The target is a NUDIX hydrolase from Weeksellaceae: MKKDKIDFVASGIIINKNAVLMIWHSKLKAWLFPGGHIENNETMEEAVIRECKEEVNLDTEVFNNKVGELSDDSVVEENLPFCILKEPIKEPNNFHYHIDFIYKLKPKNIEEFNLQPNAKWVKKEDIESLDTFDNVKKLLKKIL

The starting design is a 64-residue minibinder: RIDGEVDMEISVDDLLKLLYYLTKKGMMSNEAAHALFEEVKKYDTVYVNVRVEGGRVDVERLER

This is the structural model for those sequences.
Amino acid sequence: MKKDKIDFVASGIIINKNAVLMIWHSKLKAWLFPGGHIENNETMEEAVIRECKEEVNLDTEVFNNKVGELSDDSVVEENLPFCILKEPIKEPNNFHYHIDFIYKLKPKNIEEFNLQPNAKWVKKEDIESLDTFDNVKKLLKKIL
Amino acid sequence: RIDGEVDMEISVDDLLKLLYYLTKKGMMSNEAAHALFEEVKKYDTVYVNVRVEGGRVDVERLER
Repeated sequence: MKKDKIDFVASGIIINKNAVLMIWHSKLKAWLFPGGHIENNETMEEAVIRECKEEVNLDTEVFNNKVGELSDDSVVEENLPFCILKEPIKEPNNFHYHIDFIYKLKPKNIEEFNLQPNAKWVKKEDIESLDTFDNVKKLLKKIL
Repeated sequence: RIDGEVDMEISVDDLLKLLYYLTKKGMMSNEAAHALFEEVKKYDTVYVNVRVEGGRVDVERLER
């Protein structure tokens, strides 16, 4: 039997002052985390930082999440994601899965940030009314 | 005093670019731009009125 097609993506939960930055996804008609496909020769952490810069124009860094004491002169320990999800992607004639590496991020230079009209900060009290998918609401509840 | 006013049909994608530009230049408040985007985000195209007055820009959806 043919194996399902799998793409690898990274998504960013950007946290500032007990709020998470969400972006409106025009095709899915939902507020989602910024993110996208991991490119060749790119780590997962590099991918999520790049996607956040591209989509919401914000420089970010990953929250420290390491086993610890594994780096040396040649080997660099990378940060673990907050979670990993296998998400079905239902496109016409192209059903596939995303393996989504989801990182918690913090902004590096928030005072110069101009919030785009298709982006907004979501607080805990906003979660239930947010126009998004149930699994996204579950994630937000675990963070906020 | 109104310096200029136009009614136009615009894609929501292009409207987003306009709103972002206006907010970055301080010509439109962030609150007004976000409220308008929330109103129109599920459409492909909308009709809007664009009114320029004293270095400020108001953008409002028209029901057409």

The site includes a target loop running through Leu115, Gln116, Pro117 and Asn118, the strand residues Trp24, Trp31 and Ala119, and the charged Lys120 and Asp131. The binder meets it with two helices and the loop that follows them. All structures and binding effects here are computed, and none is measured. Each mutation is made in the binder, starting from the best design so far, called the incumbent.

## Tyr20Asn

How does Tyr20Asn affect predicted binding? It leaves it about the same. In the first helix, Tyr20 rests against the target's Gln116 and Pro117, which asparagine only grazes, and binder Leu19 also loses its packing on Pro117. The tyrosine's contacts apparently contribute little. The incumbent stays.

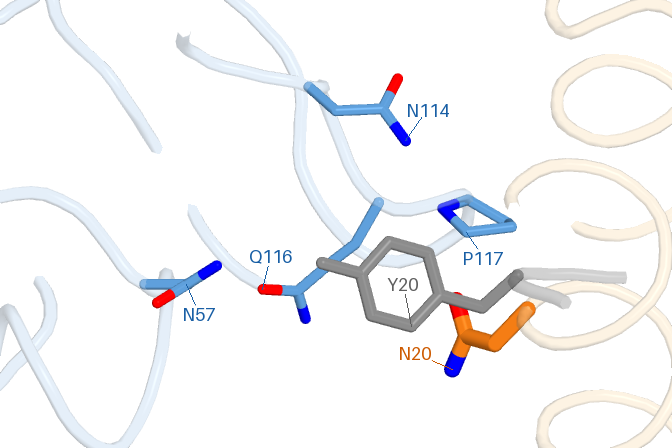
Tyr20Asn beside target Asn114, Gln116 and Pro117, with the old side chain gray, the new one orange and target residues blue. The close-ups each come from a single predicted structure, whose polar contacts are dashed; only those that persist from model to model count as bonds in the text.

## His34Met

What does His34Met do to predicted affinity? It reduces it. His34, in the second helix, packs against target Leu115 and Pro117 and hydrogen-bonds to the backbone of Gln116 and Ala119. Methionine cannot supply such bonds, a plausible cause, though the mutant has no reliable pose to inspect.

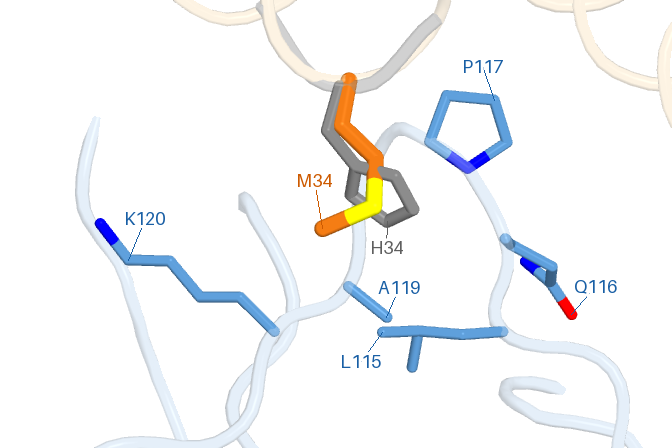
His34Met with target Leu115, Gln116, Pro117 and Ala119.

## Phe37Met

Is it true that Phe37Met makes a weaker binder? Yes, in the prediction. Phe37, in the second helix, lies against target Trp24, Pro117 and Asn118. The mutant cannot be placed with confidence, but a flexible chain may substitute poorly for a flat ring.

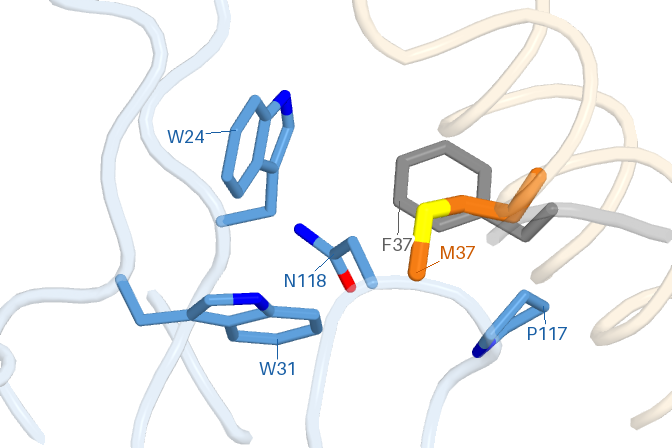
Phe37Met with target Trp24, Pro117 and Asn118.

## Tyr20Trp

Would Tyr20Trp impair recognition of the target? No, recognition is predicted to improve. Tryptophan keeps the contacts with target Gln116 and Pro117 and adds Asn114 and Leu115. Its broader ring seems to cover enough extra loop to outweigh binder Leu19 easing off Pro117. This mutant becomes the incumbent.

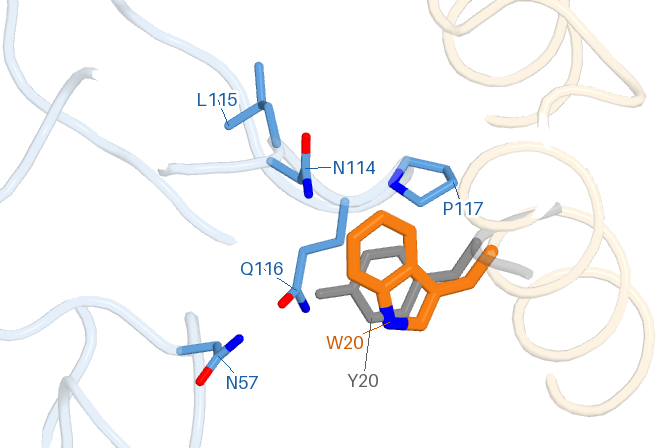
Tyr20Trp with target Asn114, Leu115, Gln116 and Pro117.

## Leu19Tyr

Does the Leu19Tyr mutant hold onto the target as well as before? No, its predicted hold is far weaker. Leu19, in the first helix, now just brushes target Pro117. Tyrosine may be too bulky here, but without a trustworthy pose that remains a guess.

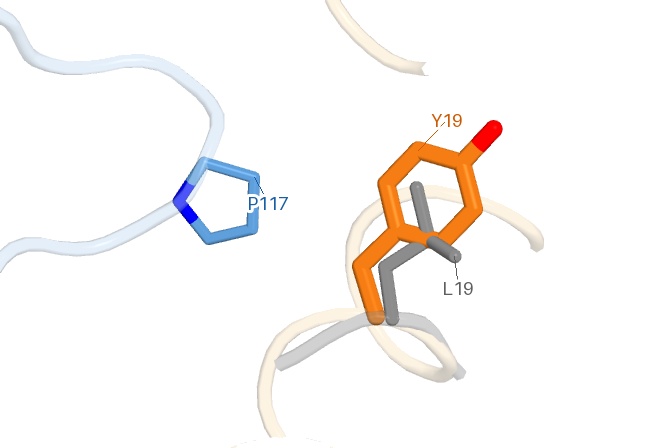
Leu19Tyr, laid onto the earlier design's pose, beside target Pro117.

## Glu38Gln

Is Glu38Gln an improvement? No, predicted binding declines. Glu38, in the second helix, forms a salt bridge with target Lys120. Glutamine is similar in size but neutral, which suggests that charge matters, although the mutant's placement is uncertain.

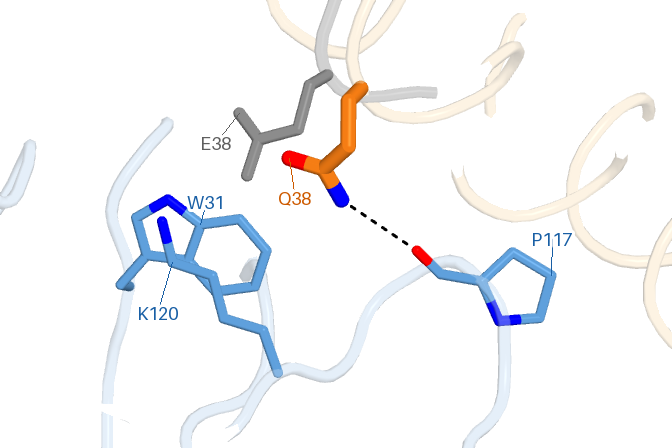
Glu38Gln with target Trp31, Pro117 and Lys120.

## Leu16Asn

How does Leu16Asn affect predicted binding? It improves it. Leu16, in the first helix, packs against target Pro117 and Asn118. Asparagine gives up Pro117 but hydrogen-bonds to both the backbone and side chain of Asn118, so a polar partner probably suits this spot.

Nearby, binder Leu19 regains Pro117 as binder Ala33 loses it. Trp20 trades packing on target Asn114 and Leu115 for contact with Asn57 and a hydrogen bond to Asn114. The mutation is carried forward.

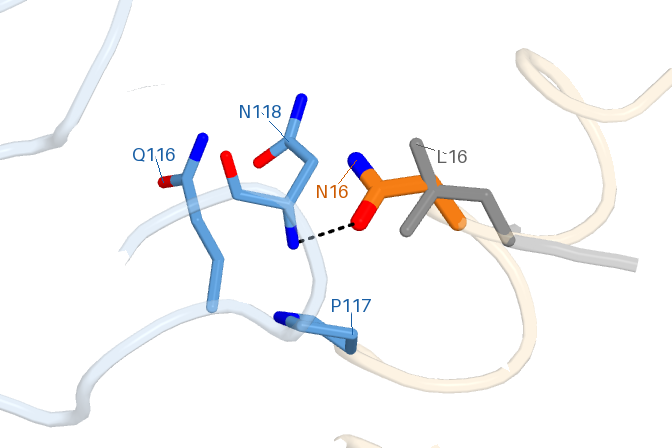
Leu16Asn with target Gln116, Pro117 and Asn118.

## Lys41Arg

What does Lys41Arg do to predicted affinity? It raises it. Lys41, in the loop after the second helix, packs against target Trp24 and Trp31, and its backbone hydrogen-bonds to Trp24. Arginine preserves all this and adds a salt bridge to target Asp131, probably through its longer reach. Although binder Glu38 loses its bridge to Lys120, this mutant takes over as incumbent.

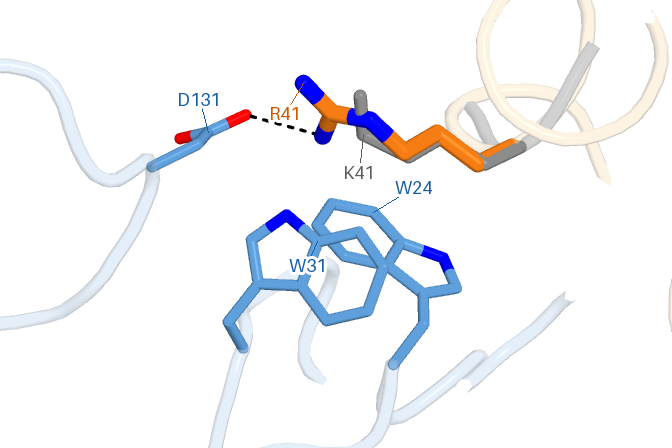
Lys41Arg with target Trp24, Trp31 and Asp131.

## Lys17Asp

Is it true that Lys17Asp makes a weaker binder? No, it is predicted to make a stronger one, and it is kept. Neither residue steadily touches the target from this position in the first helix, and binder Trp20 loses target Asn57. Contacts do not explain the gain, though the charge reversal might act at a distance.

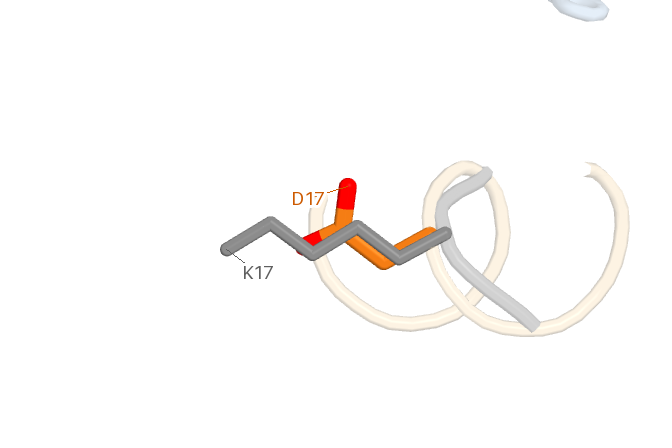
Lys17Asp, with no target residue close enough to draw.

## Leu22Ala

Would Leu22Ala impair recognition? No, predicted recognition stays about level. Neither leucine nor alanine makes steady target contact from this part of the first helix, so trimming the side chain seems to cost little. The incumbent keeps Leu22.

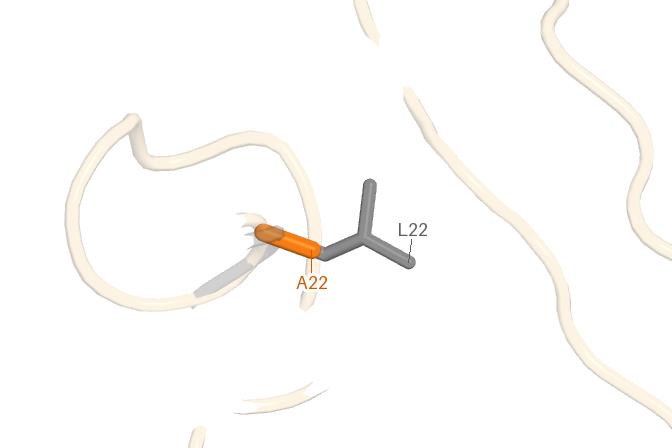
Leu22Ala, with no target residue within drawing range.

## Asn16Met

Does the Asn16Met mutant hold on as well as before? No, its modelled hold weakens. Methionine still packs against target Asn118 but drops the hydrogen bond to its backbone. Binder Leu19 also loses Pro117, and binder Asn30 its bond to the Leu115 backbone. Like the original leucine, methionine seems to lack the polar group this position rewards.

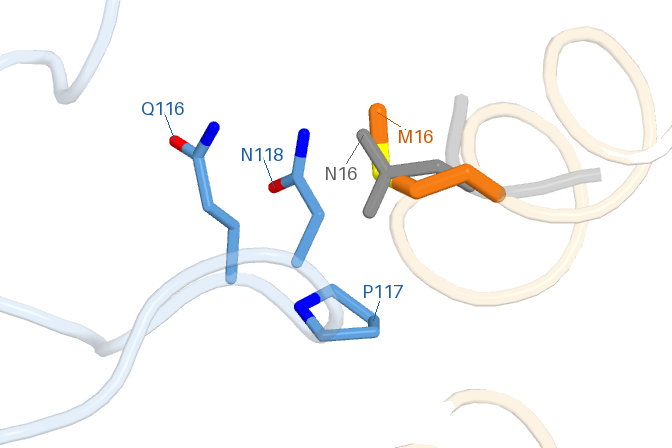
Asn16Met with target Gln116, Pro117 and Asn118.

## Phe37His

Is Phe37His an improvement? No, it is a large predicted setback. Histidine keeps target Trp24, Pro117 and Asn118, adds Trp31 and hydrogen-bonds to the Pro117 backbone, while binder Lys42 loses Trp24. These contacts hardly account for the drop. Perhaps burying a polar ring among tryptophans and proline costs more than the bond repays.

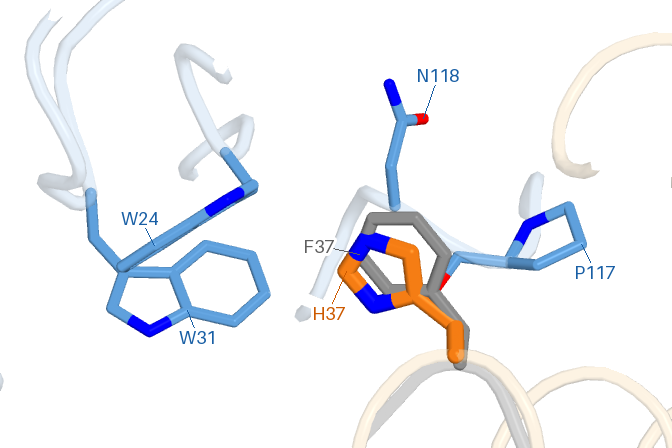
Phe37His with target Trp24, Trp31, Pro117 and Asn118.

## Glu38Leu

How does Glu38Leu affect predicted binding? It harms it greatly. Glu38 now only skims target Trp31, whereas leucine packs against it. Binder Trp20 and Thr23 gain hydrogen bonds to target Asn114, but binder His34 loses its Leu115 packing and Gln116 backbone bond, and Asn30 its Leu115 bond. The binder may be shifting along the loop. Both neutral replacements fare worse, so glutamate's charge may help even without a steady salt bridge.

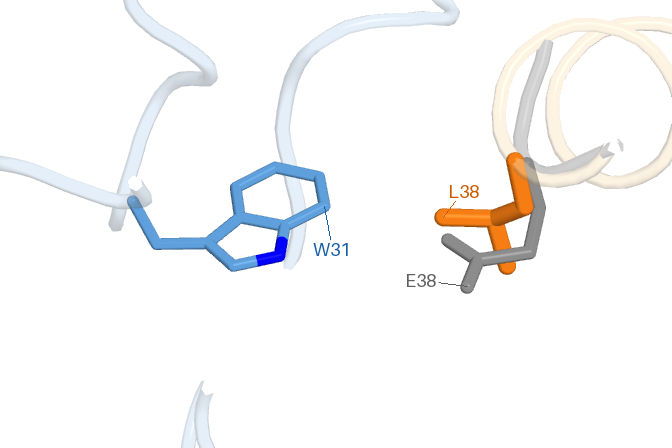
Glu38Leu beside target Trp31.

## Phe37Val

What does Phe37Val do to predicted affinity? It lowers it. Valine still touches target Pro117 and Asn118 but falls short of Trp24, and binder Leu19 and Asn30 lose loop contacts too. Taken with methionine and histidine, this suggests a need for a ring that is both large and nonpolar.

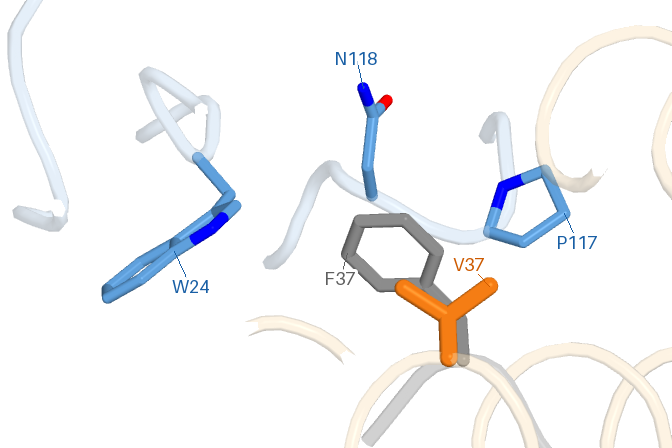
Phe37Val with target Trp24, Pro117 and Asn118.

## Asp44Tyr

Is it true that Asp44Tyr makes a weaker binder? Yes, as modelled. Asp44, in the binder's loop, forms a salt bridge with target Lys29, while tyrosine finds no lasting partner. New contacts from binder Trp20 and Lys24 to target Asn114 apparently do not make up for the lost charge pair.

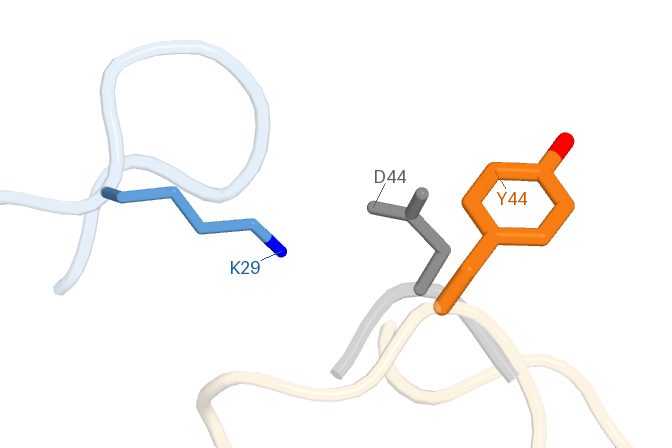
Asp44Tyr beside target Lys29.

## Ala33Arg

Would Ala33Arg impair recognition? Yes, severely, according to the prediction. Ala33, in the second helix, sits at the edge of contact with target Pro117. A long, charged side chain may crowd the loop, though no dependable pose emerges to confirm this.

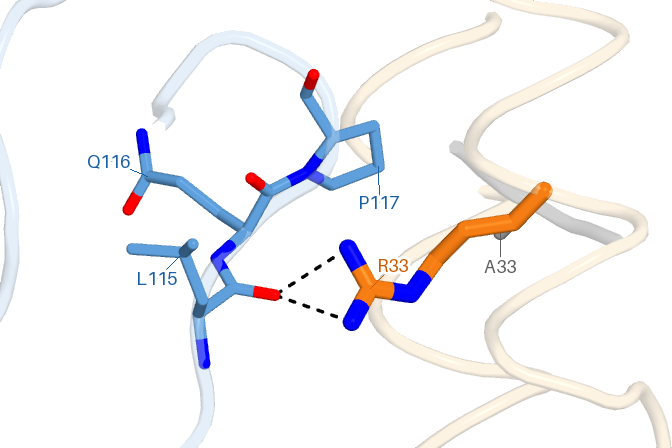
Ala33Arg with target Leu115, Gln116 and Pro117.

## Trp20His

Does the Trp20His mutant hold on as well as before? No, it is expected to hold less well. Histidine keeps target Gln116 and Pro117 and hydrogen-bonds to the Asn114 backbone, but loses tryptophan's packing on Asn114 and Leu115. Binder Asn30 and His34 also lose bonds to the backbone of Leu115 and Ala119, respectively. Broad coverage seems more useful here than an added bond.

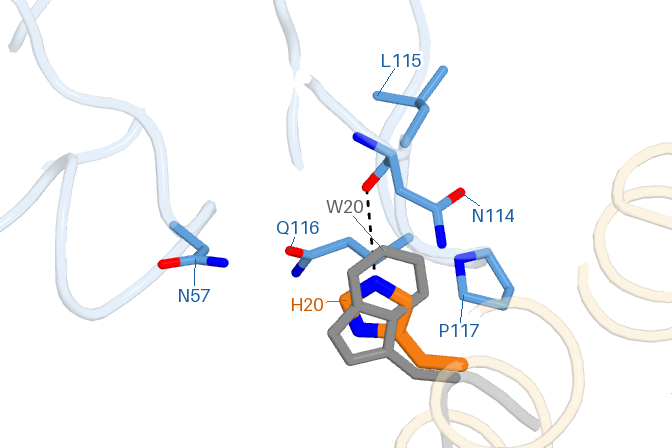
Trp20His with target Asn114, Leu115, Gln116 and Pro117.

## His34Met revisited

Is His34Met an improvement in the present incumbent? No, predicted binding is far worse. This time the mutant has a pose, in which methionine retains only target Leu115, losing Pro117 and the bonds to the Gln116 and Ala119 backbone. Binder Asn30 loses its Leu115 bond as well. Histidine's mix of ring packing and hydrogen bonding appears hard to replace.

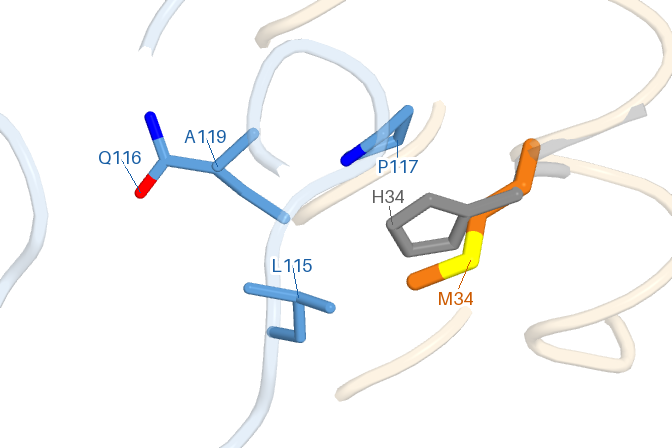
His34Met with target Leu115, Gln116, Pro117 and Ala119.

## What this target wants

The best design carries Leu16Asn, Lys17Asp, Tyr20Trp and Lys41Arg. Its interface is confidently modelled, and its predicted binding is far better than the starting design's.

Its sequence is: RIDGEVDMEISVDDLNDLLWYLTKKGMMSNEAAHALFEEVRKYDTVYVNVRVEGGRVDVERLER

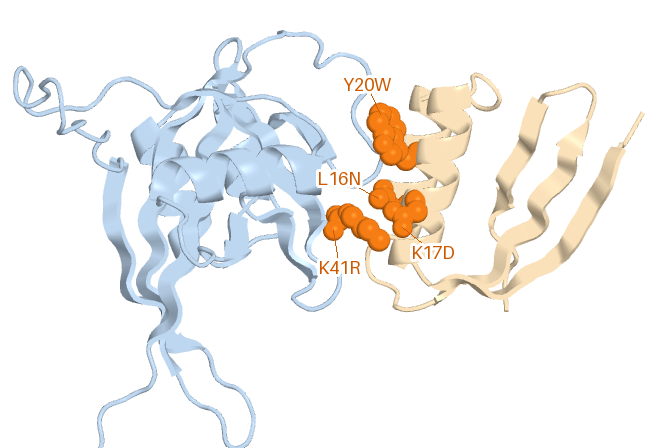
The whole final complex, with the target pale blue, the binder pale orange and side chains that differ from the start as orange spheres.

Along the target loop around Pro117, the predictions favor tryptophan at binder position 20 for broad packing, with asparagine at 16 and histidine at 34 to hydrogen-bond to the target backbone. They favor phenylalanine at 37, spanning target Pro117 and Trp24. Binder Asn30 and Asp13 also form hydrogen bonds, to target Leu115 and Ser26, but neither is tested by mutation.

Around the target's tryptophans, the predictions favor arginine at binder position 41, which joins Lys42 in pairing with target Asp131, and aspartate at 44, facing target Lys29. Glutamate at 38 and aspartate at 17 are also preferred, for reasons the final contacts leave unclear.

The predictions argue against bulkier residues at binder positions 19 and 33, nonpolar ones at 16 and 34, smaller or more polar ones at 37, and neutral ones at 38 and 44. Extra contacts alone are a poor guide, since a side chain can touch more of this target and still lower predicted binding.